Side-chain replacements in a minibinder against a bacterial SUI1 domain-containing protein

The target is a bacterial SUI1 domain-containing protein: MSNERLVYSTSSGSQKKESKAKTHSPAAGPTKMRLETKGRGGRAVTVLWNMPFSEADIRSLMKDVQAKKACGATFKDGRIEFQGDICEAVTAYFAEKSLKVVRAGG

The starting minibinder is: SPPILKLKFNSKDLDLEIDIYKLKDGKTYQLDLDLENKKEGESKSIVKPLSKKQLKKTIKKAIDFYLSVKKKGYKGSFDTNFEKYLQ

Here is the predicted structure of the unmutated complex.
């Protein structure tokens, strides 16, 4: 009776790992950063993308930076938009964590 | 230290949490707001320092916003009187 489930569990284990491809969100990296000026009243926005991190790690990074800079942020489709020009703070945070970030030209 | 205010709402389409902490200097506070729009796959958050004199007004506005979202939902990007107040 229980042997039927055990046999299927062995086969399902490898399929479960394949179907749970949690890395489908992480990008290849390195993390890119760009300062943008948006038509939202001409406000500066610091944008991060191409991040080689899990969503959980991205959210933790957001919270750490926001606590230091007291700003709002949006995360959608693998991109962070921090309110304001905080490129220097982001660069310092990544350096402190020994993580690579590349300033994109603009 | 534990928050002096914690408002949390979770639903199928939306998660909202608003916390206010008293900071270590004993004189300043911090508001953390997190909103997850699960239908649109979008997370928004705000971290805002507060003086003690801002505290009563901010708590009232946070409760009003929380109750509004709980009753009516949230309809897109942050562009509310509360969000503008926090900026």
């Amino acid at each position: 009776m229980s042997n039927e489930r055990l046999v299927y569990s062995t086969s399902s284990g490898s399929q479960k790992k394949e179907s749970k491809a949690k890395t489908h969100s992480p990008a290849a990296g390195p993390t890119k950063m760009r300062l943008e000026t948006k038509g939202r009243g001409g406000r500066a926005v610091t944008v991060l993308w191409n991040m080689p991190f899990s969503e959980a790690d991205i959210r933790s990074l957001m919270k750490d930076v926001q606590a230091k800079k007291a700003c709002g942020a949006t995360f959608k489709d693998g991109r962070i938009e921090f309110q304001g020009d905080i490129c220097e703070a982001v660069t310092a945070y990544f350096a402190e964590k020994s993580l690579k970030v590349v300033r994109a030209g603009g | 230290s534990p928050p002096i205010l914690k408002l949390k709402f979770n639903s199928k389409d939306l998660d909202l949490e608003i916390d206010i902490y008293k900071l270590k200097d004993g004189k300043t506070y911090q508001l953390d707001l997190d909103l997850e729009n699960k239908k649109e796959g979008e997370s928004k958050s705000i971290v805002k320092p507060l003086s003690k004199k801002q505290l009563k007004k901010t708590i009232k506005k946070a409760i009003d916003f929380y109750l509004s979202v709980k009753k009516k939902g949230y309809k897109g990007s942050f562009d509310t009187n509360f969000e503008k107040y926090l900026q």

All structures here are predicted, and every change in binding is a computational model's assessment of them rather than a measurement.

The first round makes the binder replacements L33F and K44Q, and the variant ranks lower than the starting design, which remains the baseline. Originally, L33 only grazes target K63, while K44 lies against target T74 and hydrogen-bonds to it. The variant cannot be placed reliably on the target, and neither replacement can be blamed alone.

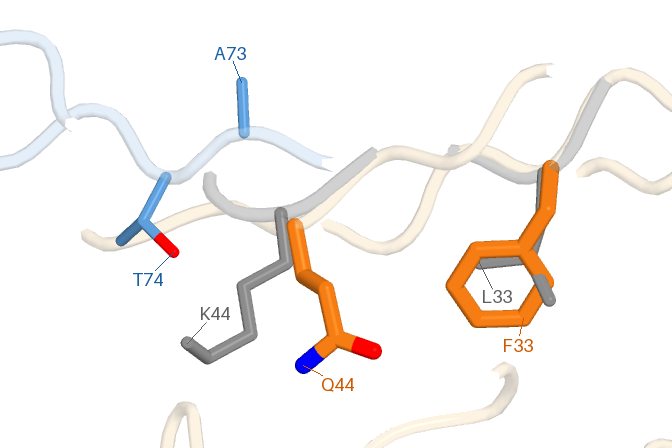
K44Q and L33F near target A73 and T74, overlaid on the earlier pose, with old side chains gray, new ones orange and target residues blue. Throughout, dashed lines are the polar contacts of just the one model drawn; only those that persist from model to model count as bonds in the text.

With S11V, E36D and K71E in the binder, predicted binding is essentially unchanged, and the baseline stays. Positions 11 and 71 have no lasting contact with the target. Although the pose shifts, the shorter D36 keeps the salt bridge to target R59, suggesting that either acid can serve here.

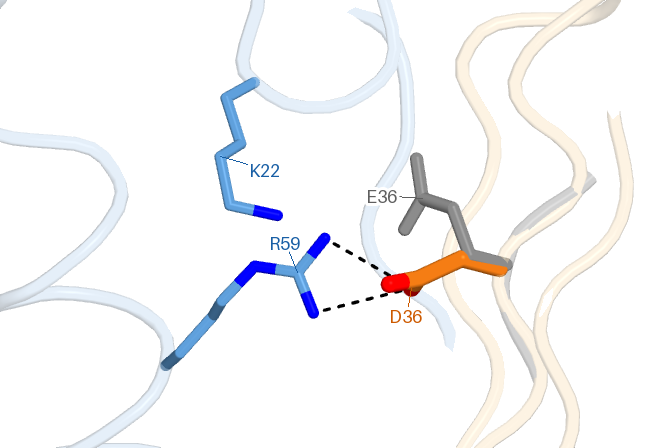
E36D with target K22 and R59, the old binder overlaid on the new pose.

Round three combines D34T, S43Q and S45N, and predicted binding is greatly reduced. In the baseline, D34 on the binder's third strand forms a salt bridge with target K63. On the fourth strand, S43 and S45 hydrogen-bond to target R59 and Q66, while their backbones pair with target F75 and A73. No dependable pose emerges for the variant, so lost charge pairing and crowding by longer side chains are only possible explanations.

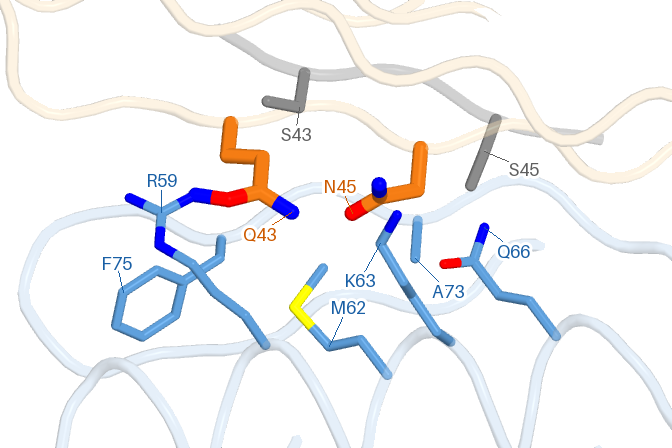
S45N and S43Q among target R59, M62, K63, Q66, A73 and F75.

G41K, S43T and K44V, all on the fourth strand, together rank higher and become the baseline. T43 keeps serine's bonds to target R59 and F75, position 41 still only skims the target, and V44 gives up the hydrogen bond to target T74. As the pose shifts, binder E40 gains a salt bridge to target K76, and binder D32 and S45 engage target K63. These contacts may explain the gain, but no single replacement can be credited.

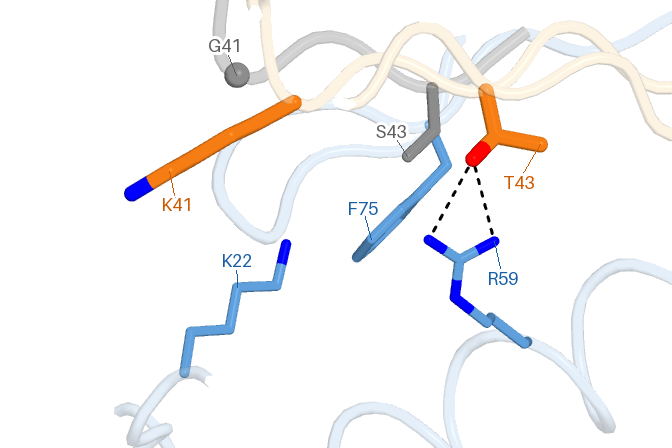
S43T and G41K with target K22, R59 and F75, the old binder overlaid on the new pose.

Round five pairs binder K22R with V44K, restoring that lysine, and the combination is predicted to be helpful. Both are carried forward. Position 22, on the second strand, has no persistent target contact, and position 44 touches target A73 and T74 lightly either way. The pose moves, but the contacts do not explain the improvement.

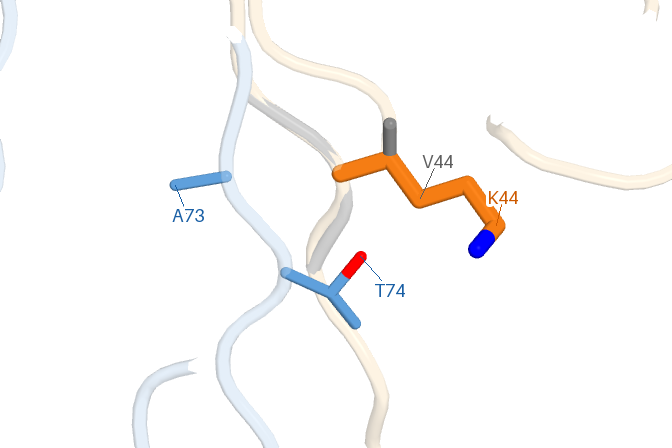
V44K beside target A73 and T74.

T43Y alone improves predicted binding and joins the baseline. Threonine's hydrogen bond to target R59 gives way to a ring resting against target R59, M62 and F75, with the backbone bond to F75 intact. An arginine stem, a methionine and a phenyl ring offer a largely nonpolar surface that plausibly suits a broad aromatic side chain. In the adjusted pose, binder K6 gains a backbone bond to target Y8, and binder E36 bridges to target R59, though near the like charge of target E55.

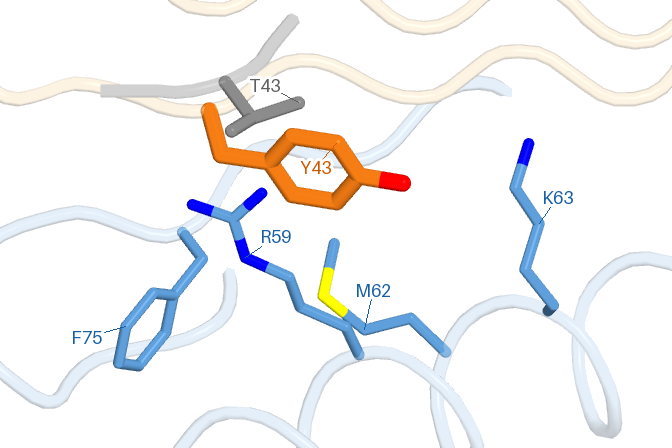
T43Y with target R59, M62, K63 and F75, the old binder overlaid on the new pose.

Next come K6Y and I46Q, which rank lower and are dropped. On the binder's first strand, Y6 loses the backbone bond to target Y8 and merely brushes target V7. Q46 turns a marginal contact into a hydrogen bond with the backbone of target G72, but binder S45 loses its bond to target K63. A new hydrogen bond need not pay for changes elsewhere.

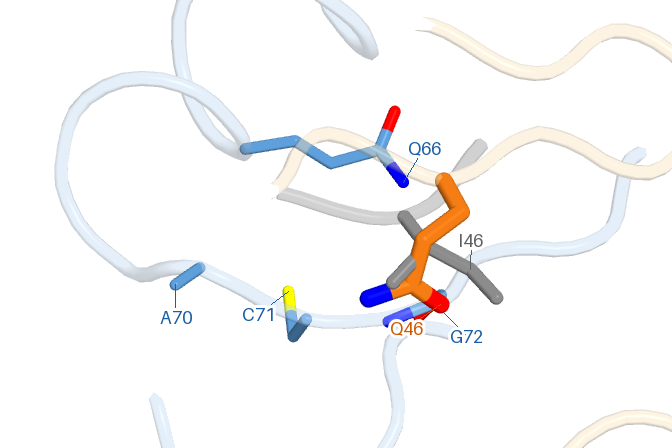
I46Q near target Q66, A70, C71 and G72.

In round eight, K8D, R22K and Y43F reduce predicted binding, leaving the baseline in place. F43 keeps all of tyrosine's partners, and position 22 remains uninvolved at the interface. D8 loses the backbone bond to target T10, and binder S45 no longer bonds to target K63. Weaker pairing of the first strand is a reasonable suspect, although a role for the tyrosine hydroxyl cannot be excluded.

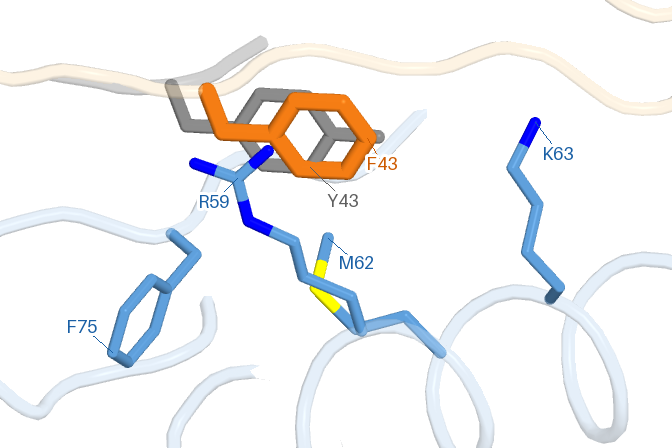
Y43F among target R59, M62, K63 and F75.

The set L7Q, K8S and K41Q is predicted to be harmful and is not kept. Position 41 stays peripheral, but Q7 and S8 lose steady contact with the target, including the backbone bond to its T10. Binder K6 also releases target Y8, and binder P49 leaves target A70. Side chains thus appear able to influence even pairing made through the backbone.

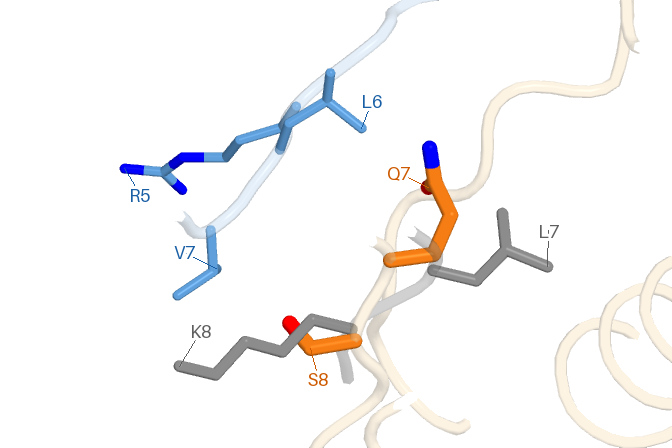
K8S and L7Q with target R5, L6 and V7, the old binder overlaid on the new pose.

Round ten introduces K6S, K41E and K44I, and the variant ranks about level with the baseline, which is retained. S6 trades the backbone bond to target Y8 for glancing contacts, I44 sits more loosely on target T74, and position 41 stays marginal despite its reversed charge. Losing the Y8 bond therefore seems insufficient by itself to explain rounds seven and nine.

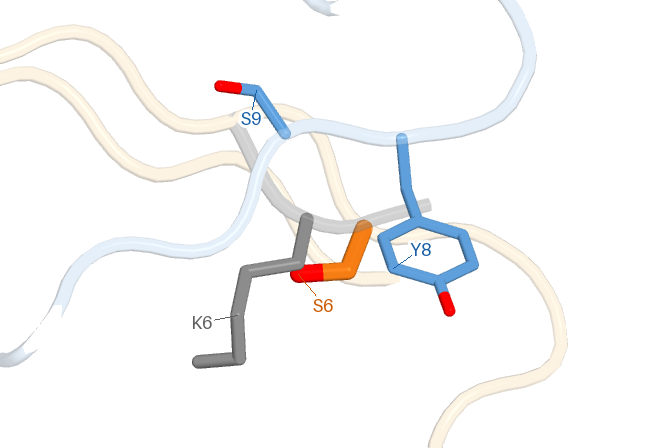
K6S beside target Y8 and S9.

With binder Y43L and K75S, the design ranks far lower and is discarded. Loop position 75 has no stable target contact in either form. L43 still lies against target R59 and M62 and keeps the backbone bond to target F75, but no longer packs against that residue. The smaller reach of leucine is the likely cause, though this round does not isolate it.

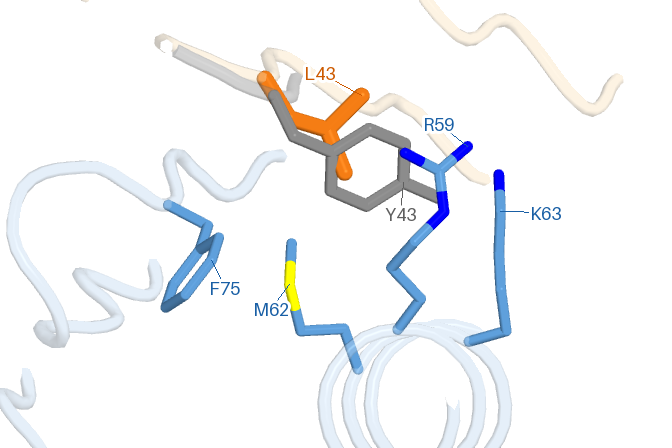
Y43L among target R59, M62, K63 and F75.

L5V, on the first strand, is predicted to be harmless, but brings no gain and is not adopted. Leucine's faint contact with target L6 disappears with valine and apparently matters little.

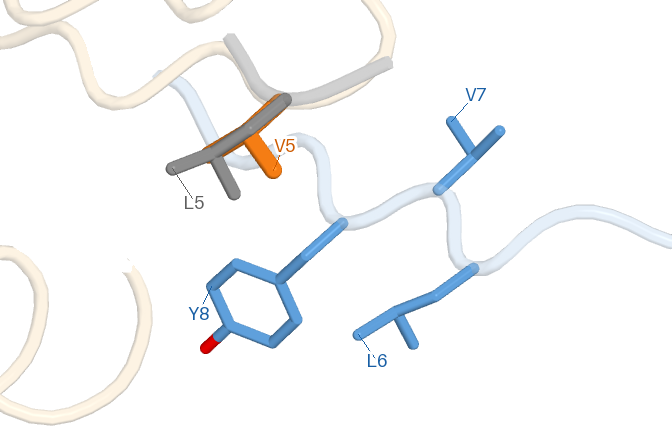
L5V near target L6, V7 and Y8.

Round thirteen makes the single replacement Y43E, and predicted binding is sharply reduced. Glutamate forms a salt bridge with target R59 and still contacts target F75, but loses target M62. The pose shifts, costing binder E36 its own bridge to R59 and binder K6 its bond to target Y8. Charge complementarity seems a poor substitute for covering this nonpolar patch, and the baseline keeps tyrosine.

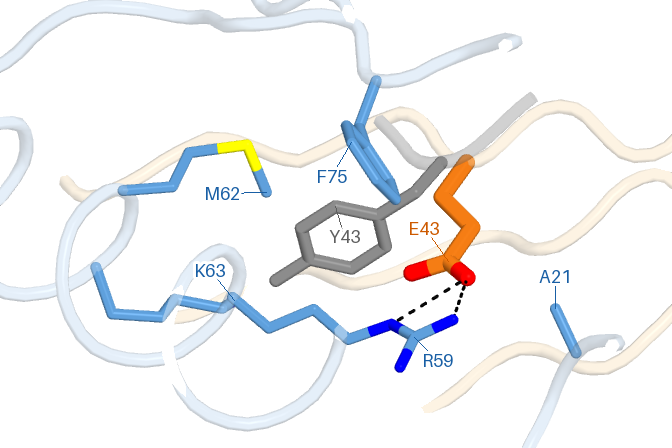
Y43E with target A21, R59, M62, K63 and F75.

D34S, S45A and V47A together are predicted to be very harmful and are set aside. S34 loses the salt bridge to target K63. A45 keeps its backbone bonds but has no hydroxyl to offer target K63 and Q66, while A47 still rests on the target helix at Q66 and A67. The missing polar interactions probably outweigh the contacts gained by binder L5, K6 and K44.

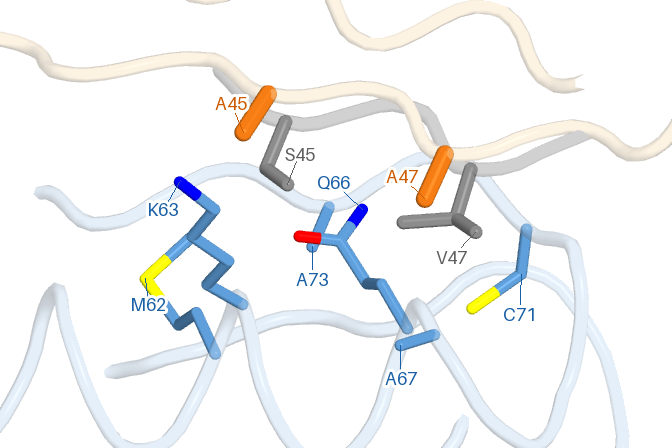
S45A and V47A with target M62, K63, Q66, A67, C71 and A73.

D19W, on the binder's second strand, ranks lower, so the baseline stands. Neither residue contacts the target consistently. The pose shifts and binder D32 and V47 gain contacts with target K63, which leaves the decline unexplained.

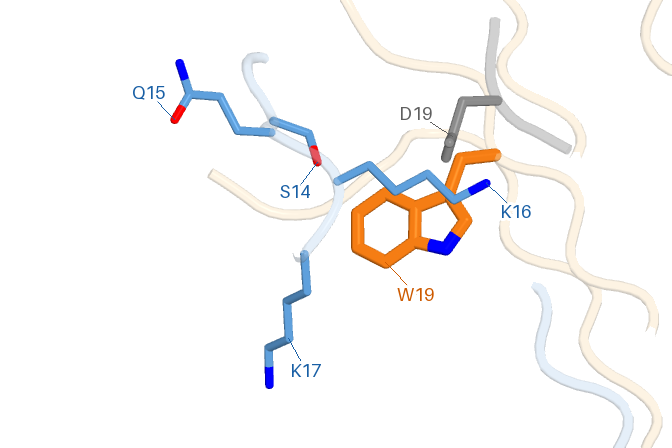
D19W with target S14, Q15, K16 and K17.

In round sixteen, L7T reduces predicted binding and is not retained. Leucine's light touch on target Y8 vanishes, and binder L5 settles against Y8 as the pose moves. Since both polar residues tried at position 7 occur in lower-ranking designs, leucine may help hold the first strand in position.

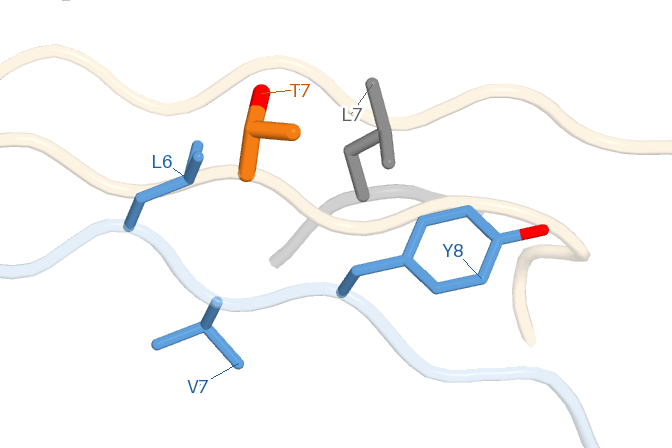
L7T near target L6, V7 and Y8.

The best design is the baseline from round six, which carries K22R, G41K and S43Y relative to the start. It ranks far higher than the starting design, and its interface is predicted with confidence.

Its sequence is: SPPILKLKFNSKDLDLEIDIYRLKDGKTYQLDLDLENKKEKEYKSIVKPLSKKQLKKTIKKAIDFYLSVKKKGYKGSFDTNFEKYLQ

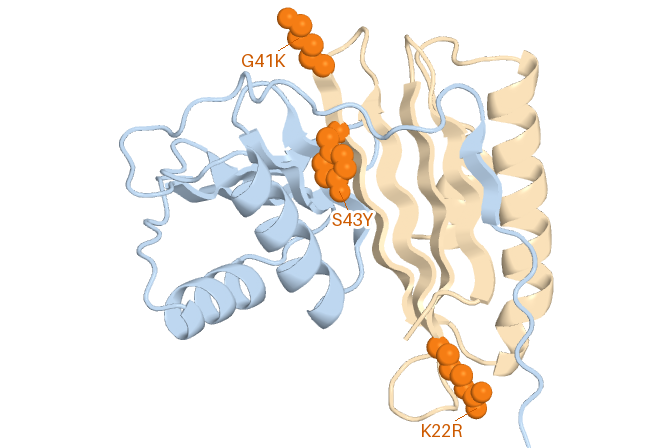
The whole final complex, with the target pale blue, the binder pale orange and the side chains that differ from the start as orange spheres.

Against this target, the predictions favor backbone pairing in two places: binder positions 43 and 45 with target F75 and A73, and binder positions 6 and 8 with target Y8 and T10. The clearest side-chain preference is an aromatic ring at binder position 43, with tyrosine best supported, spanning target R59, M62 and F75. An acid at 34 for target K63 and a small hydroxyl side chain at 45 for target K63 and Q66 also appear important, though they are only tested together. Around these, binder acids at 36 and 40 meet target R59 and K76, while binder E42, K44, V47 and P49 supply packing.

Binder positions 5, 41 and 44 look comparatively tolerant. The predictions argue against glutamate, and probably leucine, at 43, polar residues at 7, tryptophan at 19, and changes that undo the pairing with target T10 or strip target K63 and Q66 of their polar partners.